A nanobody against an Acinetobacter AlpA family phage regulatory protein

Target sequence: MSESTKKWLLLKEIASYSAQPEKQHVYKSGLNKGKVKIIKARPAKSGLLPVSEKTIWSWIRAGKFPKPIPLSESIRVWRVEEINEWISKKEEGITHE

Starting nanobody sequence: QVQLQESGGGSVQAGGSLKLSCAASGRTSSINTMGWFRQAPGQDREFVATINSDGNTEYADSVKGRFTISRDNAKNTGYLQMNSLKPEDTAVYYCAATALYNTTLEQLYRYWGQGTQVTVSS

Modelled complex:
């Protein structure tokens, strides 16, 4: 039996992310003014779809992608089944006969 | 509908090599990502390797450096080159495909081949 019977997907698992190089941030105000923060590099991450989080939200607003299930004010999920259904409909729309 | 057919399985001595092929037919435009999974007797099916249409690959830790996944989009065929084979690699190997851009989760692969046996003798 597969231990990875996954039921829920987060936005960060669906979207893809570009690589981000290491950066330096210099605080411009407040108690830390003039201090340097090193923002750690981040490798690219390919999710289920080749689009950003912003694009996915744009699709949701346009009715082109399923709305998430709000588990809480800050946690939104999709069912794996919903994603499978969405993909299946896209595949059927490509088939015109 | 997409049909997948594996080939290239067989028996080999430890340290040997095999190359698996996965021929896709039907509505192959529905395929973005091809993957290989394997199942040893009495064990759950596990992810081996995946390659998407952009050439991005992922490998299970147990096969990194020994296995290489590739695809020929003109022939709608995926390949798994397996080098330095170990008895632990003995399993039925399944080719799978999905319209999704990248995933190692078998539940998200819609199309599956029937599997090909790989046996590695010590």
């Amino acid at each position: 039996m597969s231990e990875s019977t996954k039921k829920w997907l987060l936005l960060k698992e669906i979207a893809s992310y570009s690589a981000q190089p290491e950066k330096q941030h210099v605080y411009k105000s407040g108690l830390n003014k003039g201090k340097v923060k090193i923002i750690k590099a981040r490798p690219a991450k390919s999710g289920l779809l080749p689009v950003s989080e912003k694009t996915i939200w744009s699709w949701i607003r346009a009715g082109k992608f399923p709305k998430p299930i709000p588990l809480s004010e800050s946690i939104r999920v999709w069912r794996v089944e919903e994603i499978n259904e969405w993909i299946s409909k896209k595949e059927e729309g490509i088939t015109h006969e | 509908q997409v049909q997948l057919q594996e080939s290239g399985g067989g028996s080999v001595q430890a340290g040997g090599s095999l190359k698996l092929s996965c021929a896709a037919s039907g509505r192959t435009s529905s395929i973005n990502t091809m993957g290989w999974f394997r199942q040893a007797p009495g064990q759950d099916r596990e992810f081996v390797a995946t390659i998407n249409s952009d050439g991005n690959t992922e490998y299970a830790d147990s096969v990194k450096g020994r296995f290489t996944i590739s695809r020929d989009n003109a022939k709608n065929t995926g390949y798994l080159q397996m080098n330095s084979l170990k008895p632990e690699d003995t399993a039925v190997y399944y080719c799978a495909a999905t319209a999704l851009y990248n995933t190692t989760l078998e539940q998200l692969y819609r199309y599956w081949g029937q599997g090909t046996q790989v046996t590695v003798s010590s």

Residues are numbered sequentially along each chain, not by an antibody scheme. Nothing was tested at the bench, and all structures and binding effects are computed predictions.

The starting design bound mainly through CDR3. Its Tyr101 and Asn102 lay along the target's Ser46–Pro50 loop, forming main-chain hydrogen bonds with Leu48 and Gly47, respectively. The binder's Leu100, Thr103 and Leu108 surrounded the target's Leu48, with Leu100 also reaching Ile83 and Ile87 on a helix. On that helix, Glu91 met the binder's Ala99 and Arg110, while the binder's Leu105 and Gln107 contacted the target's N-terminal stretch. Each trial made one replacement in the current lead, initially this design.

Trial 1. Threonine in place of the binder's Asn102 was predicted to be deleterious. Asparagine had rested against the target's Ser46 and hydrogen-bonded to its backbone. The variant had no reliable pose, but a short, β-branched side chain may fit this loop poorly.

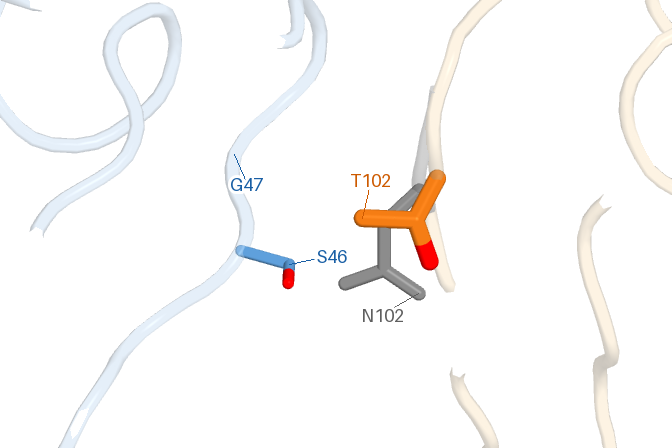
Threonine (orange) in place of Asn102 (gray), beside the target's Ser46 and Gly47 (blue). Here and below, any dashes link polar atoms that lie close in one sampled model; the description keeps to bonds found in a majority of the models.

Trial 2. With leucine in place of the binder's Thr103, predicted binding was much weaker. Threonine had lain against the target's Leu48, and the variant could not be placed with confidence. Leucine might suit a nonpolar partner, but its extra bulk possibly crowded the site.

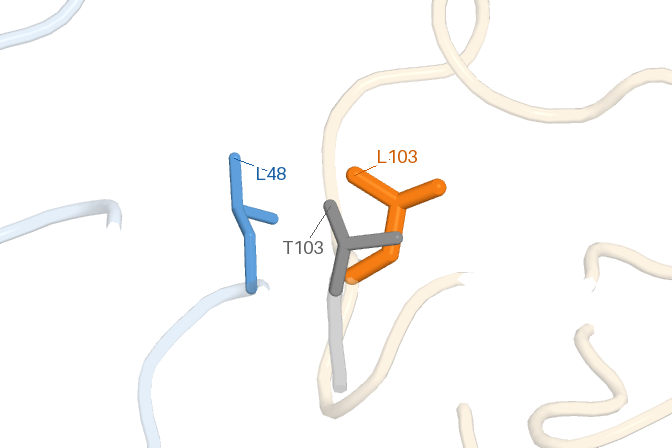
Leucine in place of Thr103, near the target's Leu48.

Trial 3. Isoleucine in place of the binder's Thr103 was also predicted to bind far worse, again without a dependable pose. Isoleucine keeps threonine's β-branch, so branching alone was not enough. Both failures suggest that threonine's small size or its hydroxyl mattered beside the target's Leu48.

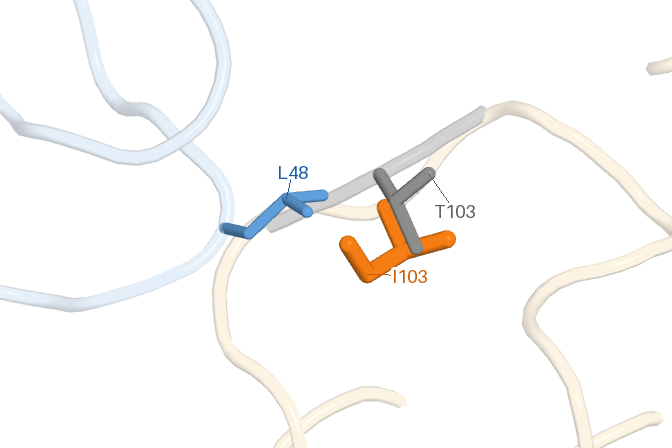
Isoleucine in place of Thr103, overlaid on the earlier design's pose near the target's Leu48.

Trial 4. Arginine in place of the binder's Leu108 reduced predicted binding. Leucine had made nonpolar contacts with the target's Leu48 and Val80. The new pose was uncertain, but burying a charge against those side chains would probably be costly.

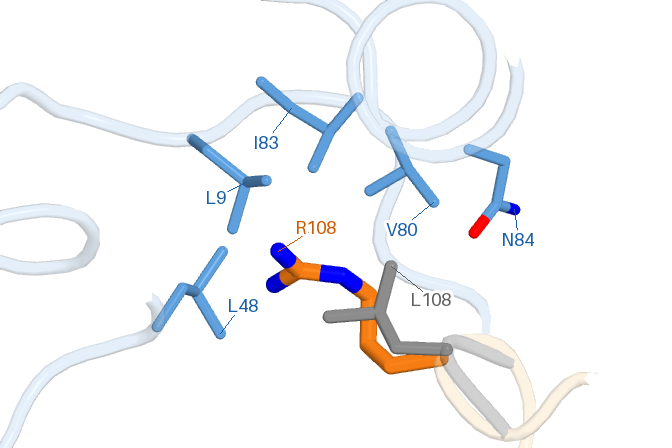
Arginine in place of Leu108, overlaid on the earlier design's pose among the target's Leu9, Leu48, Val80, Ile83 and Asn84.

Trial 5. Tyrosine in place of Ser30, in the binder's CDR1, was predicted to be neutral. Serine had only grazed the target's Glu91, whereas tyrosine lay against it and hydrogen-bonded to its backbone. Elsewhere, the binder's framework Asp44 lost contact with the target's Ser2. The added contacts brought no net gain, and serine stayed.

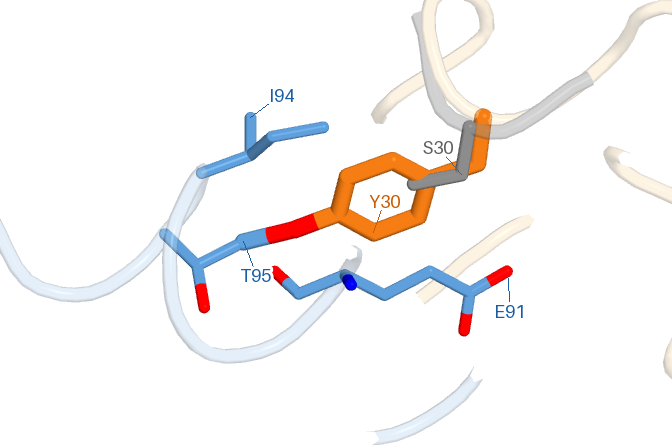
Tyrosine in place of Ser30, with the target's Glu91, Ile94 and Thr95.

Trial 6. Predicted binding was weaker with asparagine in place of the binder's Ala99. Alanine's methyl group had sat against the target's Glu91. No trustworthy pose emerged, perhaps because a larger, polar side chain did not fit so close to the helix.

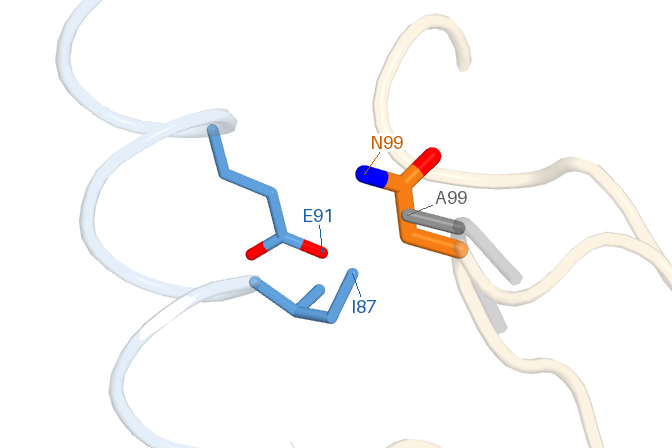
Asparagine in place of Ala99, beside the target's Ile87 and Glu91.

Trial 7. Histidine in place of the binder's Arg110 left predicted binding essentially unchanged. Arginine's hydrogen bond to the target's Ser88 and salt bridge with Glu91 gave way to a hydrogen bond to Asn84 and contact with Ile87. The binder's Asp44 and Thr103 also lost their contacts with the target's Ser2 and Leu48, respectively. The salt bridge therefore seemed replaceable, although the current lead kept arginine.

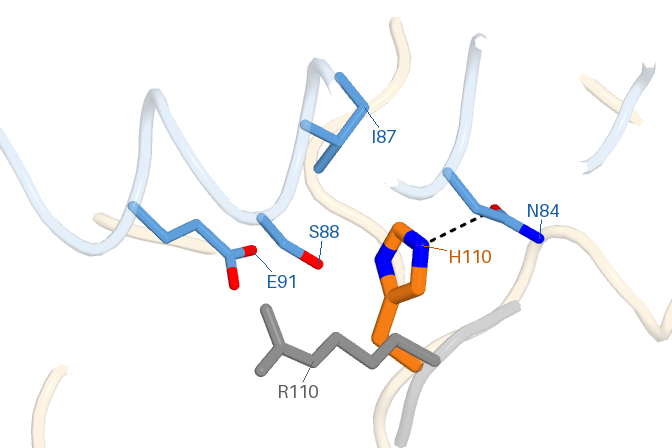
Histidine in place of Arg110, with the target's Asn84, Ile87, Ser88 and Glu91.

Trial 8. Glutamine in place of the binder's Glu106 was predicted to be neutral. Glutamate had no consistent target contact, and glutamine merely brushed the target's Ser4. The charge apparently mattered little at this peripheral position, and the replacement was not kept.

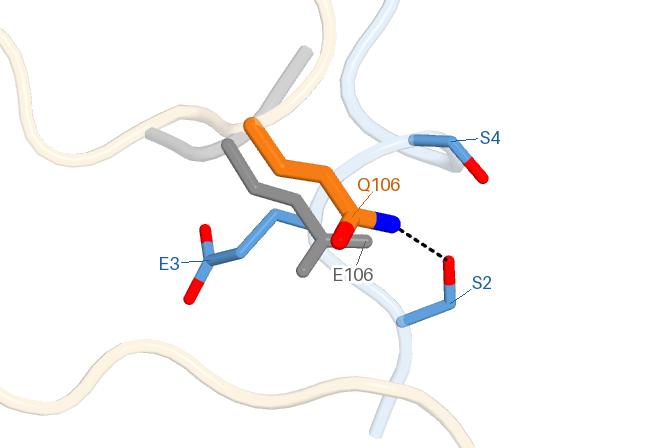
Glutamine in place of Glu106, near the target's Ser2, Glu3 and Ser4.

Trial 9. With tyrosine in place of the binder's Leu105, predicted binding was about the same. Both side chains leaned on the target's Lys6, whose long aliphatic stem can presumably accommodate either. The binder's Asp44 again lost touch with the target's Ser2. Leucine was retained.

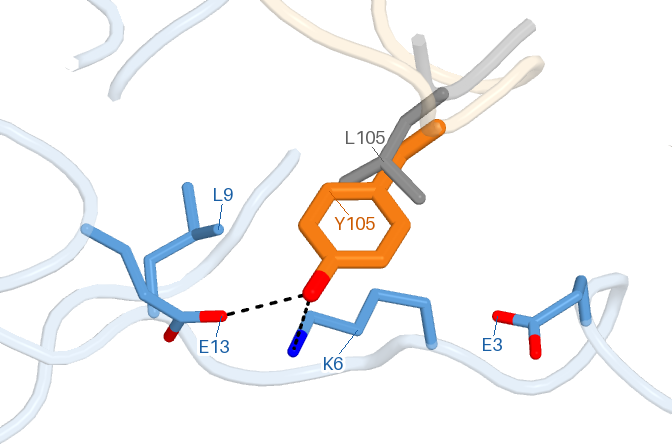
Tyrosine in place of Leu105, with the target's Glu3, Lys6, Leu9 and Glu13.

Trial 10. Methionine in place of the binder's Tyr101 was predicted to bind worse. Tyrosine had covered the target's Ser46, Leu49 and Pro50 while its main chain bonded to that of Leu48. The variant's pose was unresolved. A flexible chain may be a poor substitute for a flat ring, which stacks well against proline.

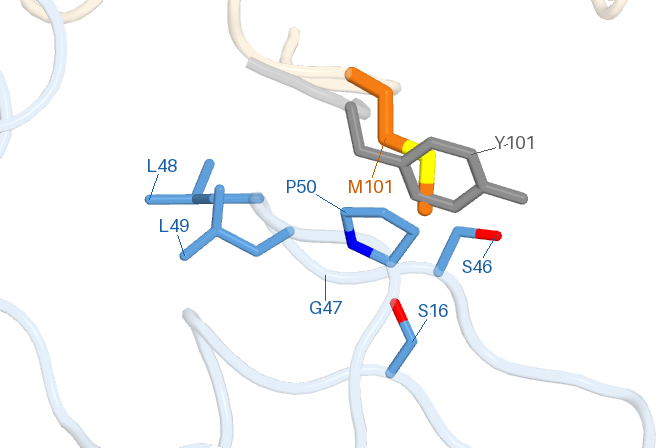
Methionine in place of Tyr101, with the target's Ser16 and Ser46–Pro50 loop.

Trial 11. Tyrosine in place of the binder's Leu100 improved predicted binding. It preserved leucine's contacts with the target's Leu48, Ile83 and Ile87, and added hydrogen bonds to the backbone of Ile83 and Asn84 and to the Asn84 side chain. The binder's Gln107 lost its main-chain hydrogen bond to the target's Asn84, and Leu108 lost contact with the target's Val80. A ring that covered the nonpolar patch while its hydroxyl reached polar partners probably outweighed those losses. This variant became the current lead.

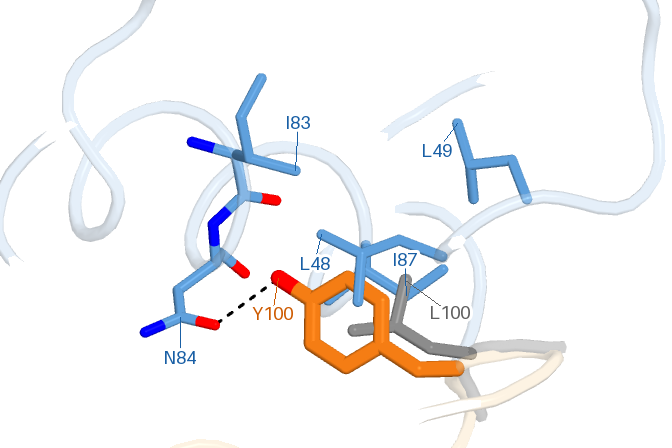
Tyrosine in place of Leu100, among the target's Leu48, Leu49, Ile83, Asn84 and Ile87.

Trial 12. Glutamate in place of the binder's Ala99 was predicted to be strongly deleterious. In the current lead, alanine nestled against the target's Ile87 and Glu91. As with asparagine, no reliable pose was found. Crowding could explain both results, with repulsion from Glu91 a possible further penalty here.

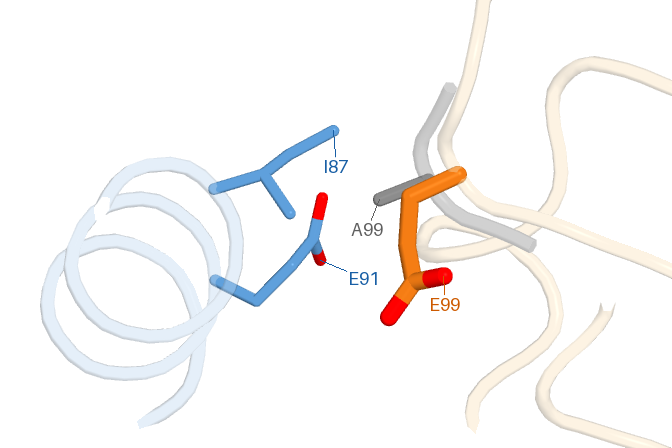
Glutamate in place of Ala99, beside the target's Ile87 and Glu91.

Trial 13. Predicted binding was sharply reduced by glycine in place of the binder's Tyr101, and the complex had no well-defined pose. Glycine removes the side chain that had met the target's Ser46, Leu49 and Pro50, and may loosen the main chain that bonded to Leu48. Together with the methionine result, this suggested that the ring served as an anchor.

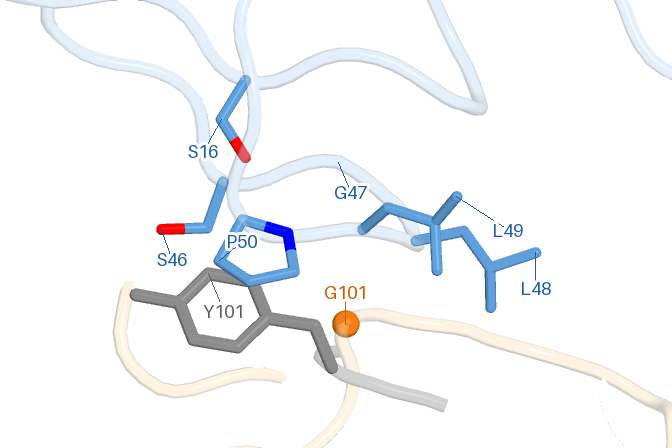
Glycine in place of Tyr101, with the target's Ser16 and Ser46–Pro50 loop.

Trial 14. Phenylalanine in place of the binder's Gln107 made predicted binding much weaker. In the current lead, glutamine hydrogen-bonded to the backbone of the target's Lys6. Phenylalanine's side chain cannot make that bond and is bulkier. Either difference may have mattered, but the pose was too uncertain to tell.

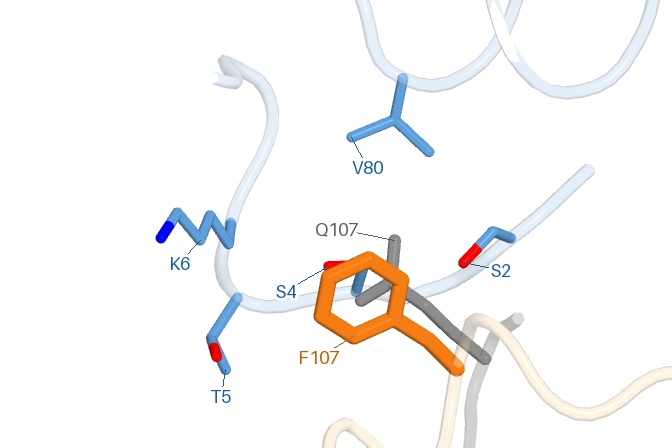
Phenylalanine in place of Gln107, with the target's Ser2, Ser4, Thr5, Lys6 and Val80.

Trial 15. Histidine in place of the binder's Asn102 made predicted binding much stronger. It kept the contact with the target's Ser46 and the main-chain hydrogen bond with Gly47, but lost asparagine's hydrogen bond to the Ser46 backbone. These contacts did not explain the gain. Histidine and asparagine both end in a flat polar group and lack threonine's β-branch, which may suit this loop. The variant, still carrying Tyr100, became the current lead.

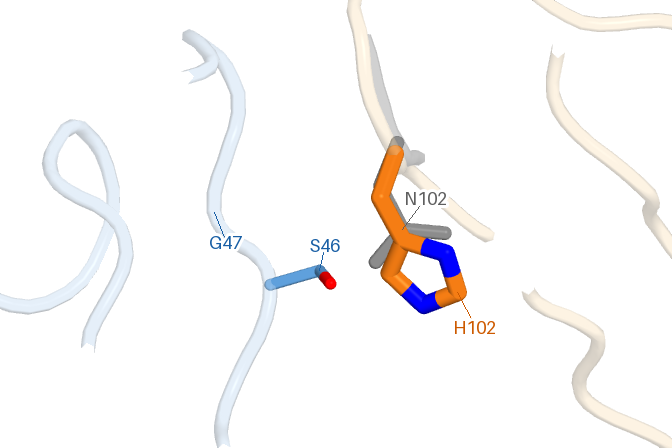
Histidine in place of Asn102, beside the target's Ser46 and Gly47.

Trial 16. Tyrosine in place of Arg27, in the binder's CDR1, was predicted to bind worse. Arginine had no persistent target contact in the current lead, whereas tyrosine rested against the target's Thr95. The added contact did not account for the decline, and arginine stayed.

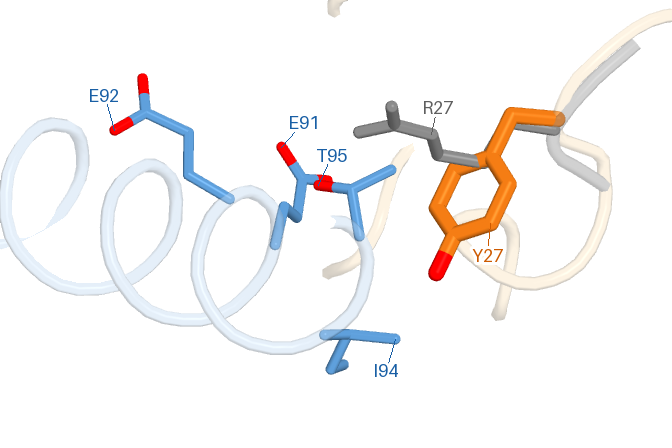
Tyrosine in place of Arg27, near the target's Glu91, Glu92, Ile94 and Thr95.

The best design overall carried tyrosine in place of Leu100 and histidine in place of Asn102. It was predicted to bind far better than the starting design, with moderate confidence in the modelled interface.

Final nanobody sequence: QVQLQESGGGSVQAGGSLKLSCAASGRTSSINTMGWFRQAPGQDREFVATINSDGNTEYADSVKGRFTISRDNAKNTGYLQMNSLKPEDTAVYYCAATAYYHTTLEQLYRYWGQGTQVTVSS

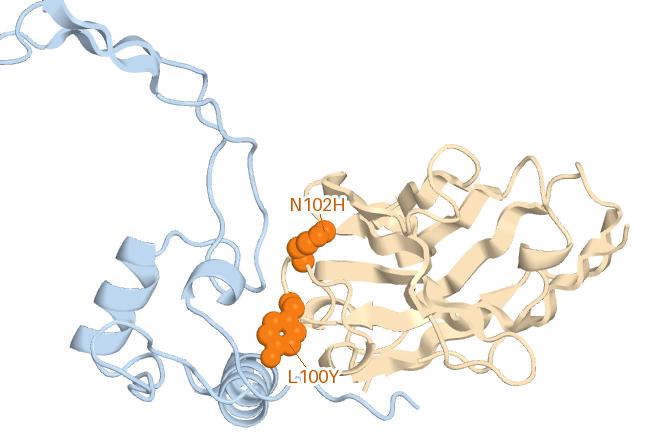
The final complex, with the target in pale blue, the binder in pale orange and the side chains that differ from the start as orange spheres.

For this target, the predictions favor a CDR3 that pairs its main chain with the target's Gly47 and Leu48 and covers the nonpolar patch of Leu48, Ile83 and Ile87. Binder positions 100 to 102 appear to carry the interface. They favor tyrosine at 100, combining nonpolar contact with hydrogen bonds to the target's Asn84, tyrosine at 101 against the target's Leu49 and Pro50, and histidine at 102 beside the target's Ser46. Around this core, the binder fared best with a small alanine at 99, threonine at 103, a hydrogen-bonding glutamine at 107 and a nonpolar leucine at 108. Binder positions 30, 105, 106 and 110 each tolerated the one replacement tried, without gain.

The predictions argue against larger polar or acidic side chains at binder position 99, loss of the ring at 101, threonine at 102, larger aliphatic residues at 103, phenylalanine at 107 and arginine at 108. Nor do they favor adding tyrosine to CDR1 at 27 or 30, where extra contact brought no predicted benefit.